Editing a nanobody against a DUF433 protein

This site on a DUF433 domain-containing protein from the Terrabacteria group poses a mixed chemical problem. Its strands, loops and helices present nonpolar side chains among charges and exposed backbone, so a binder must cover greasy surface while compensating any polar groups it strips of water.

The target sequence is: MALTVAPERVPLEPDAHGALRVAGTRIPLDTVIAAFNQGASPEEIALSYPSLELADIYAIIAYYLRHRPTVDAYLEAQDRLAQEARERYGVNETSRQIRERLLARRLAD

The starting binder, a 113-residue nanobody, is: QVQLQESGGGLVQPGGSLRLSCAASGTINSGRSHGWYRQAPGKERELVASIYAGDIIYYAESVEGRFTISRDNVKNTLYLQMNSLKPEDTAMYYCRDYYYDSWGQGTQVTVSS

In silico complex, binder last:
């Protein structure tokens, strides 16, 4: 008798603009990955973003570690969209988002 | 700019199948992200499925297991295979290019006896 291991859904959902967020939250995928790449543990990320469930953070990081080229391609595409928006509509949303993340990390220290 | 053209809609009985196509007529980057949306009369437009650069795929819960999104980067065409269709799937179906924030004109799917 074989034991079957069923796949689990990565806890990501699109928003109205086709960006991916952690399911049930407003936190973008890139926020989780950026924090991880800056050295934060999943536990530290959960403390910094209370709307995130720890299990979801672990699932997203595991998915990232197994699929880096795929997720990096997605993140690069999102960066290009943000850069093009800055060129057409003026500065702000990306720079403001980066500053907000840096301030949030500093406060968590 | 990109223009998108959906096809493949029609009238089908419950339990039937349809395959929608969305052809790009213009400049498109084959590594970009696309989605299928639908809008039933009197309802808000809702996401059905998305495929992102790097092949991350999302399905709405109402269609998971019944619908399959795919693309052909050589033909520059997005597909939605719809199986086990229900009357609740009746809607105008739209293709969307997320990079250009462009929509097609839509193709009608009607599931009825």
């Amino acid at each position: 008798m074989a034991l079957t291991v069923a796949p689990e859904r990565v806890p990501l959902e699109p928003d109205a603009h086709g960006a991916l967020r952690v399911a049930g939250t407003r936190i973008p995928l890139d926020t989780v990955i950026a924090a991880f790449n800056q050295g934060a543990s999943p536990e530290e990320i959960a403390l910094s973003y209370p709307s995130l469930e720890l299990a979801d953070i672990y699932a997203i990081i595991a998915y990232y570690l197994r699929h880096r080229p795929t997720v990096d391609a997605y993140l690069e595409a999102q960066d290009r969209l943000a850069q093009e928006a800055r060129e057409r509509y003026g500065v702000n949303e990306t720079s403001r988002q980066i500053r907000e993340r840096l301030l949030a990390r500093r406060l968590a220290d | 700019q990109v223009q998108l053209q959906e096809s493949g809609g029609g009238l089908v009985q419950p339990g039937g199948s349809l395959r929608l196509s969305c052809a790009a007529s213009g400049t498109i980057n084959s590594g970009r992200s696309h989605g299928w949306y639908r809008q039933a009369p009197g309802k808000e437009r809702e996401l059905v499925a998305s495929i992102y650069a790097g092949d991350i795929i999302y399905y709405a819960e109402s269609v998971e297991g019944r619908f399959t999104i795919s693309r052909d980067n050589v033909k520059n065409t997005l597909y939605l295979q719809m199986n086990s269709l229900k009357p609740e799937d009746t809607a105008m179906y739209y293709c969307r290019d997320y990079y250009y924030d462009s929509w097609g004109q839509g193709t009608q799917v009607t599931v009825s006896s």

Numbering runs sequentially along each chain, not by an antibody scheme. Every structure and outcome here is computed rather than measured. Each trial edits the template, meaning the best design so far.

In trial 1, when it comes to Y58L, predicted binding gets worse. The binder's Tyr58, in CDR2, rests on target Pro14, whereas the leucine variant cannot be placed reliably. Aromatic rings pair well with proline, and this template may depend on that pairing. The edit is dropped.

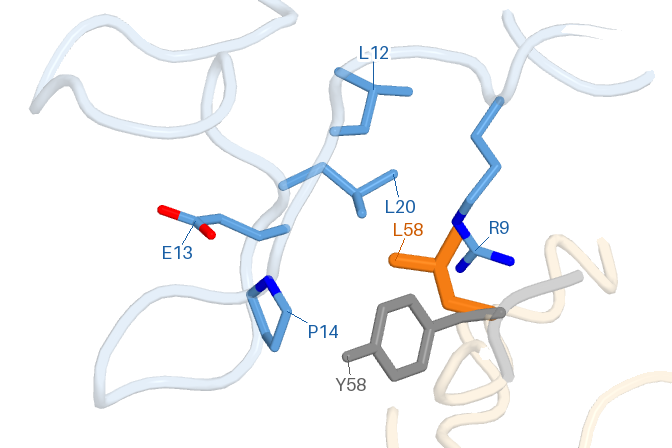
Y58L near target Leu12, Glu13 and Pro14, with the old side chain gray, the new one orange and target residues blue. The close-ups each come from a single predicted structure, whose polar contacts are dashed; the text follows the consensus of the predictions, so the two can differ.

Put simply, Y52W + Y99Q in trial 2 is predicted to make the binder stick far less tightly. Binder Tyr52 (CDR2) lies against target Gly18, Leu20 and Tyr74, and binder Tyr99 (CDR3) hydrogen-bonds to target Glu84. Tryptophan may be too bulky, but the variant's position is uncertain and neither edit is isolated. The template stays.

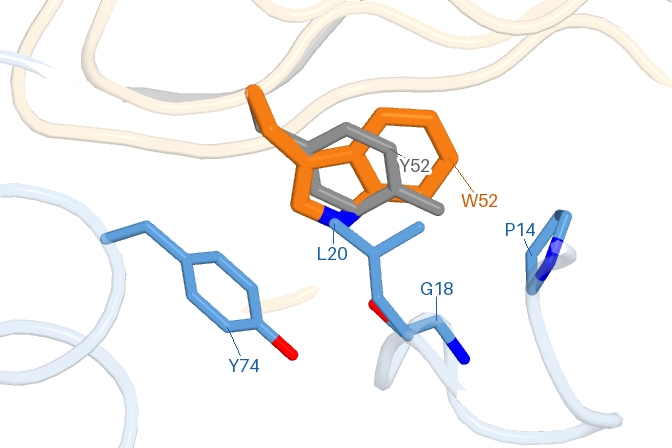
Y52W laid onto the template's pose, beside target Gly18, Leu20 and Tyr74.

With G54Y + Y99K in trial 3, the modelled association seems to deteriorate sharply. Binder Gly54 (CDR2) only grazes target Thr70 and Ala73, where a ring may not fit, and lysine replaces the tyrosine that bonds to target Glu84. No dependable pose emerges, and both edits are discarded.

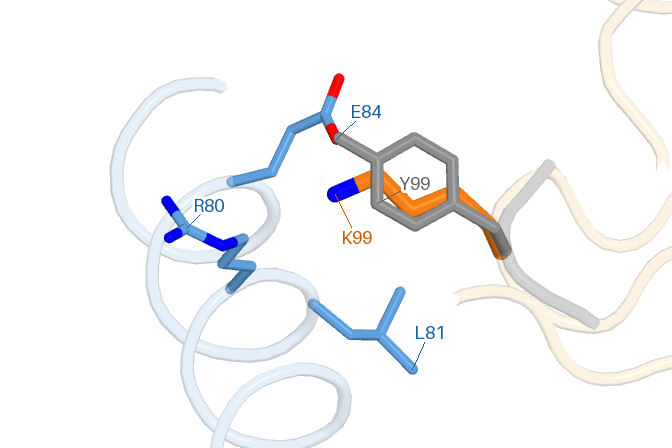
Y99K laid onto the template's pose, near target Arg80, Leu81 and Glu84.

Trial 4 changes the binder by G54A + Y59K, and the predicted outcome is a steep decline. Binder Tyr59 (CDR2) bonds to target Arg9 through its backbone, which lysine could also do. That casts some suspicion on losing glycine, but without a trustworthy pose the cause remains open. Neither edit is kept.

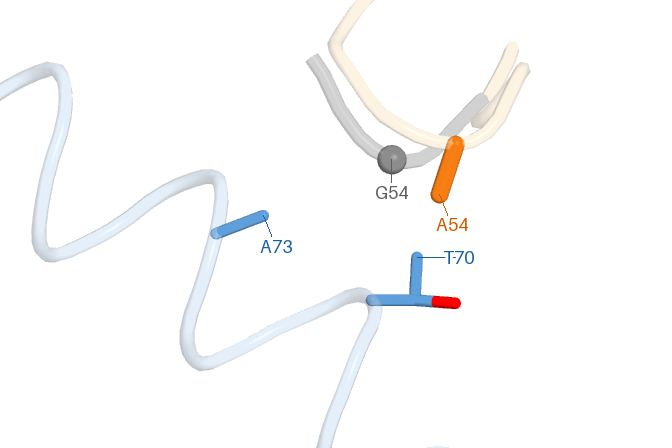
G54A laid onto the template's pose, beside target Thr70 and Ala73.

The H34Y edit in trial 5 seems to help predicted binding. Neither residue at this CDR1 position touches the target steadily. Elsewhere, binder Ser33 gains a hydrogen bond to the backbone of target Gly18, and binder Tyr99 gains one to target Arg88. The effect is probably indirect, perhaps through how the loops sit. H34Y enters the template.

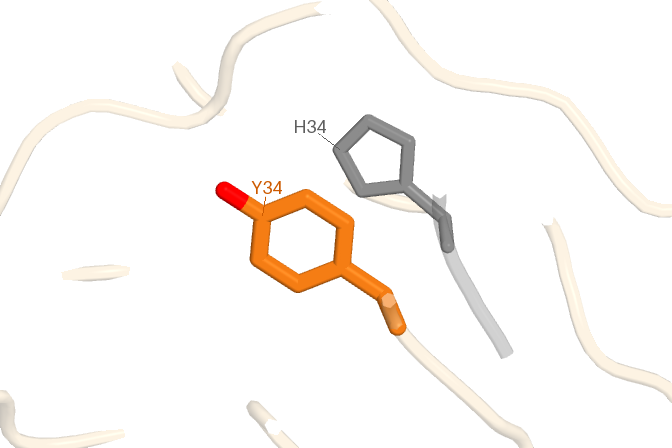
H34Y, with no target residue close enough to draw.

Now, when it comes to R96W + Y99L in trial 6, predicted binding gets worse. Binder Arg96 (CDR3) hydrogen-bonds to the backbone of target Ala16, while tryptophan finds no steady partner. Binder Leu99 still meets target Leu81 but cannot bond to target Arg88. The pose shifts, and new hydrogen bonds elsewhere apparently fail to compensate. The template stands.

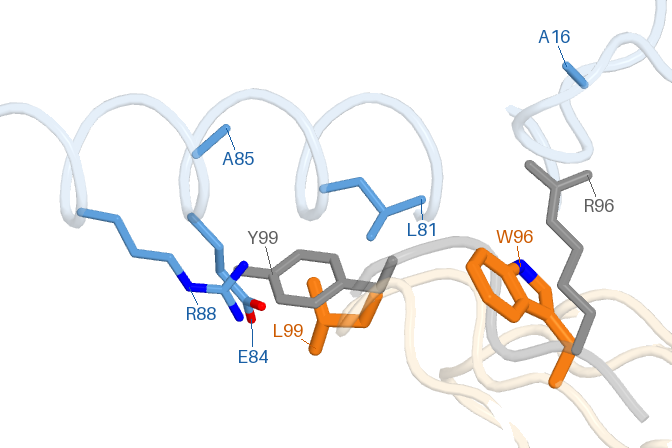
R96W + Y99L near target Ala16, Leu81 and Arg88.

Put simply, Y52H + Y99E in trial 7 is predicted to make the binder stick more tightly. Binder His52 keeps most of tyrosine's contacts, trades target Ala19 for Pro14, and hydrogen-bonds to the target's Gly18 backbone as binder Ser33 loses its own bond there. Binder Glu99 swaps the bond to target Arg88 for a salt bridge with target Arg80, though it sits near the target's like-charged Glu84. Either edit could supply the gain, and both are carried forward.

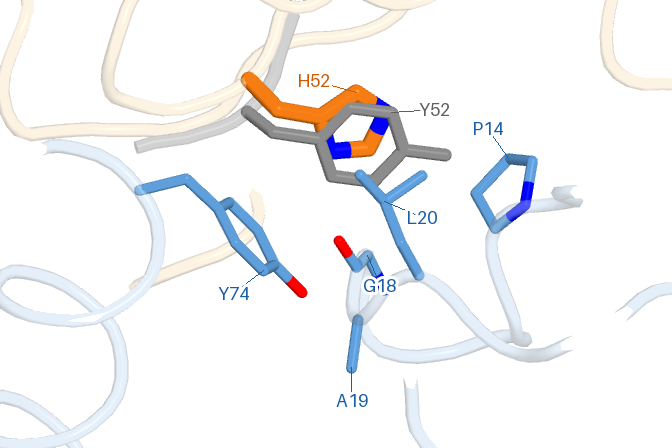
Y52H among target Pro14, Gly18, Ala19, Leu20 and Tyr74.

With Y58L + E99Y in trial 8, the modelled association seems to improve. Binder Leu58 lies along target Leu12 and Glu13, where tyrosine covered Glu13 and Pro14. Restoring binder Tyr99 gives up the bridge to target Arg80 but recovers the bond to target Arg88. It also removes a negative charge near target Glu84, which now pairs with binder Arg32, and binder Ser33 regains its backbone bond. Since Y58L alone lost earlier, leucine may suit the altered template, or E99Y may carry the pair. Both join the template.

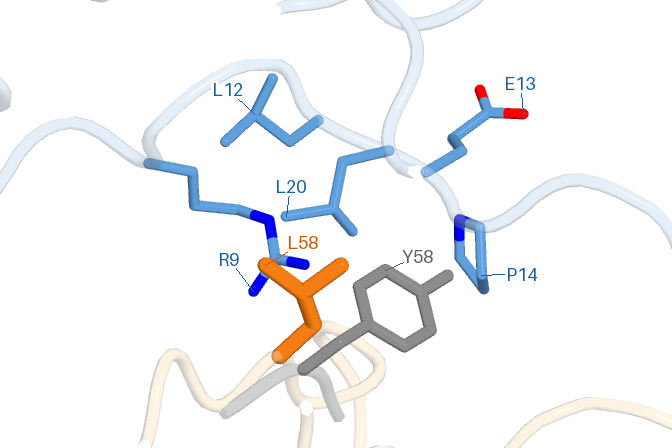
Y58L beside target Leu12, Glu13 and Pro14.

The Y98E edit in trial 9 seems to hurt predicted binding badly. Binder Tyr98 (CDR3) spans target Pro14, His17 and Gly18, but glutamate reaches only Gly18, and binder Arg32 loses its salt bridge. A carboxylate is probably a poor substitute for a broad ring here. Tyrosine stays.

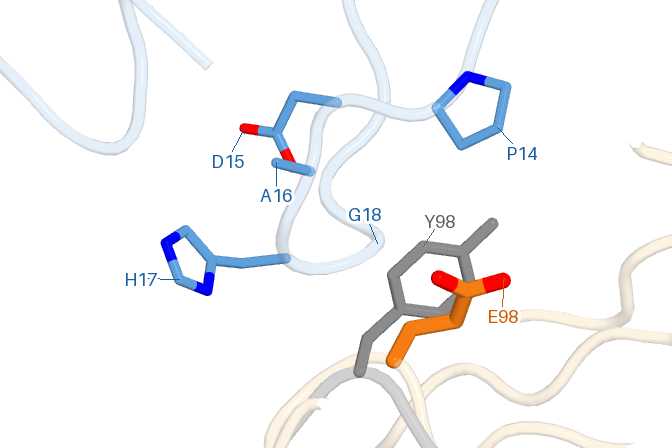
Y98E beside target Pro14, His17 and Gly18.

Trial 10 changes the binder by Y98M + Y99F, and the predicted outcome is a decline. Binder Met98 keeps target Pro14 and Gly18 but misses His17. Binder Phe99 keeps target Leu81 but lacks the hydroxyl for target Arg88. The salt bridge from binder Arg32 also goes. Any of these losses could matter, and the pair is dropped.

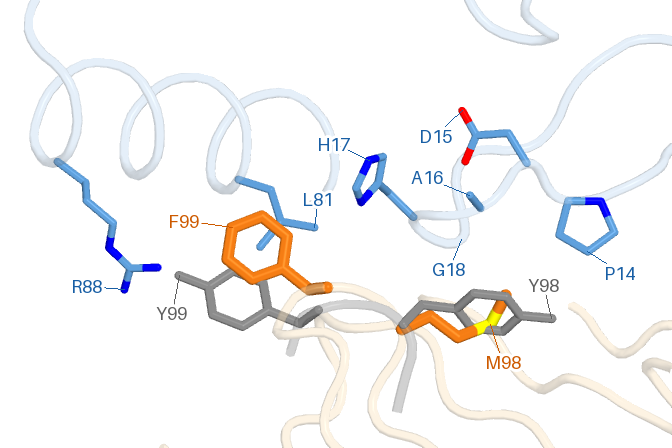
Y98M + Y99F near target Pro14, His17, Leu81 and Arg88.

When it comes to S33N + G54L in trial 11, predicted binding gets much worse. Binder Asn33 (CDR1) keeps serine's contacts and adds a hydrogen bond to target Gln78, while binder Leu54 meets target Ala73. However, binder Tyr98 leaves target Pro14, suggesting that the added bulk disturbs the fit. The template is unchanged.

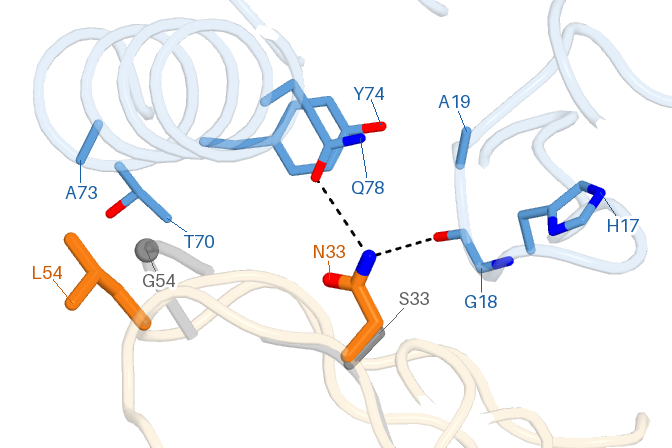
S33N + G54L near target Gly18, Ala73 and Gln78.

Put simply, Y98N in trial 12 is predicted to loosen the binder's grip. Asparagine touches only target Gly18, giving up Pro14 and His17. Binder Arg32 and Ser33 lose their polar links, and new packing by binder Arg32 and Leu58 apparently cannot make up the difference. This again points to the ring's coverage, and tyrosine is retained.

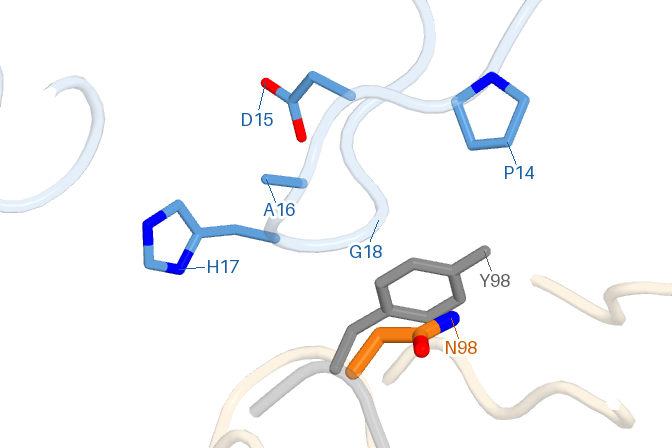
Y98N beside target Pro14, His17 and Gly18.

With G54I in trial 13, the modelled association seems to deteriorate greatly. Glycine brushes target Thr70, Ala73 and Tyr74, whereas isoleucine presses on Ala73. The contacts alone do not explain so large a drop. Glycine may permit a close approach to the helix, or a backbone turn that other residues strain to adopt. It stays.

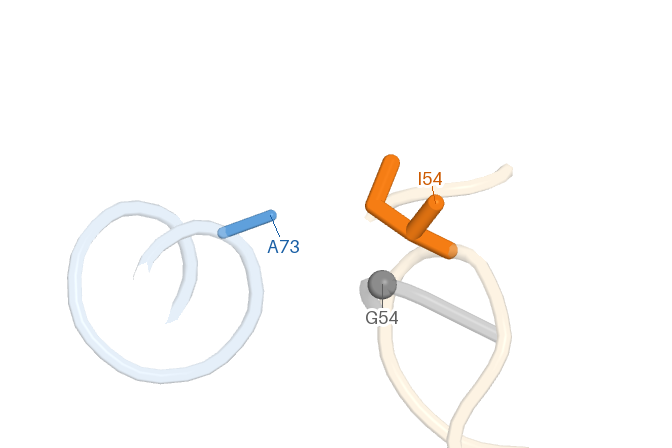
G54I beside target Ala73, with the template laid onto the new pose.

Trial 14 changes the binder by G54I + R96V, and the predicted outcome is a large decline. The variant has no reliable placement. Valine's side chain cannot reproduce arginine's bond to target Ala16, but G54I alone is already very costly, so valine's share is unknown. Both are discarded.

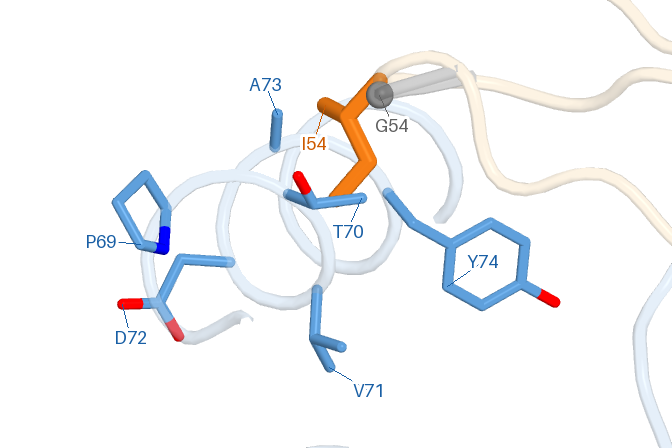
G54I laid onto the template's pose, near target Thr70, Ala73 and Tyr74.

The G54L + R96K pair in trial 15 seems to hurt predicted binding severely. Binder Leu54 reaches target Leu20, Tyr63, Thr70 and Val71, but in a shifted pose. Binder Lys96 has no steady partner, binder His52 loses its backbone bond and target Leu20, and the binder's framework Leu47 leaves target Pro14. The new nonpolar patch probably costs more than it returns. The template stays.

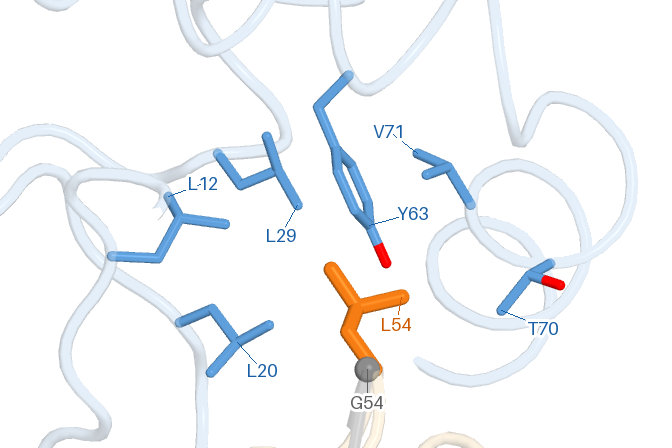
G54L among target Leu20, Tyr63, Thr70 and Val71, with the template laid onto the new pose.

Now, when it comes to S33A in trial 16, predicted binding stays about where it was. Alanine still touches target Gly18 but loses serine's hydrogen bond. That bond seems to add little, perhaps because it barely repays the cost of displacing water. The template keeps serine.

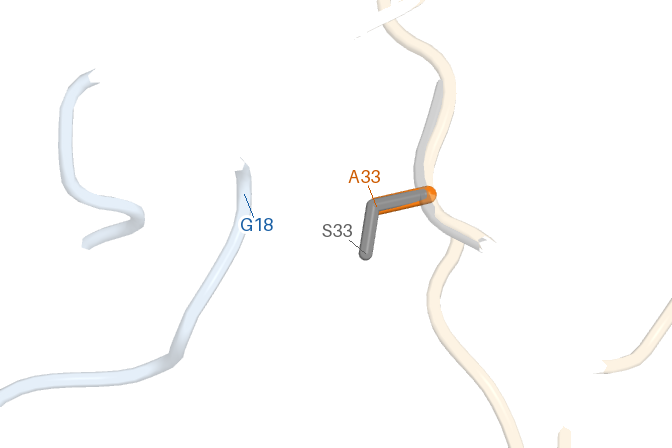
S33A beside target Gly18.

Put simply, S33V + L58V in trial 17 is predicted to make the binder stick far less tightly. Binder Val33 touches target Gly18 without bonding, and binder Val58 trades target Leu12 and Glu13 for Pro14. Binder Ala53 and Tyr98 lose target Tyr74 and Pro14, respectively. Given the alanine result, the shape of one or both valines is a likelier cause than the missing bond. Neither is kept.

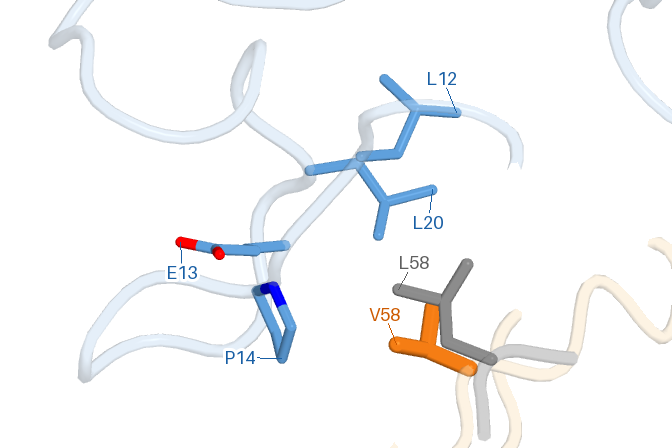
L58V near target Leu12, Glu13 and Pro14.

With S50G + L58F in trial 18, the modelled association seems to deteriorate steeply. Binder Ser50 (CDR2) skims target Pro14, while glycine makes no steady contact. Binder Phe58 covers target Glu13 and Pro14 but not Leu12, binder Tyr98 trades target Pro14 for Ala16, and binder Ser33 leaves target Gly18. The ring may crowd its neighbors, or glycine may loosen CDR2. Both edits are dropped.

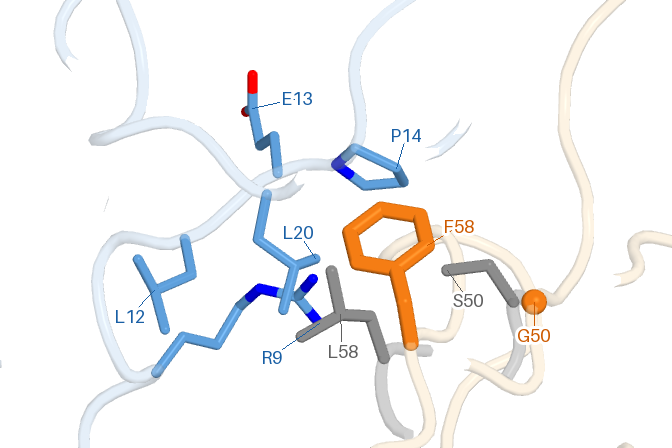
S50G + L58F near target Leu12, Glu13 and Pro14.

The overall best design comes from trial 8 and is predicted to bind far better than the start, with a confidently modelled interface. It carries H34Y + Y52H + Y58L, with binder position 99 back at tyrosine.

Its sequence is: QVQLQESGGGLVQPGGSLRLSCAASGTINSGRSYGWYRQAPGKERELVASIHAGDIILYAESVEGRFTISRDNVKNTLYLQMNSLKPEDTAMYYCRDYYYDSWGQGTQVTVSS

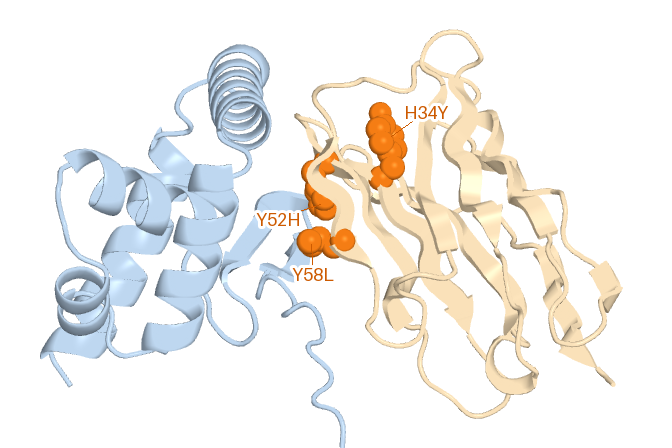
The final complex, with the target pale blue, the binder pale orange and the side chains from H34Y + Y52H + Y58L as orange spheres.

The predictions favor a binder that closely covers the target from Pro14 to Leu20. That calls for a broad ring at binder position 98, a compact hydrogen-bonding ring at 52, and probably arginine at 96 to reach the target backbone. Nonpolar binder residues Leu47, Ile56 and Leu58 extend the coverage, although leucine at 58 appears in a better design only alongside other edits. At the edges, binder Tyr99 offers a ring to target Leu81 and a hydroxyl to target Arg88, while binder Arg32 and Glu64 pair with target Glu84 and Arg9. Binder Tyr34 seems to help indirectly, and serine or alanine suffices at 33. Above all, the predictions favor keeping glycine at binder position 54, keeping the ring at 98, and avoiding bulk that gains a local contact while unseating the rest of the interface.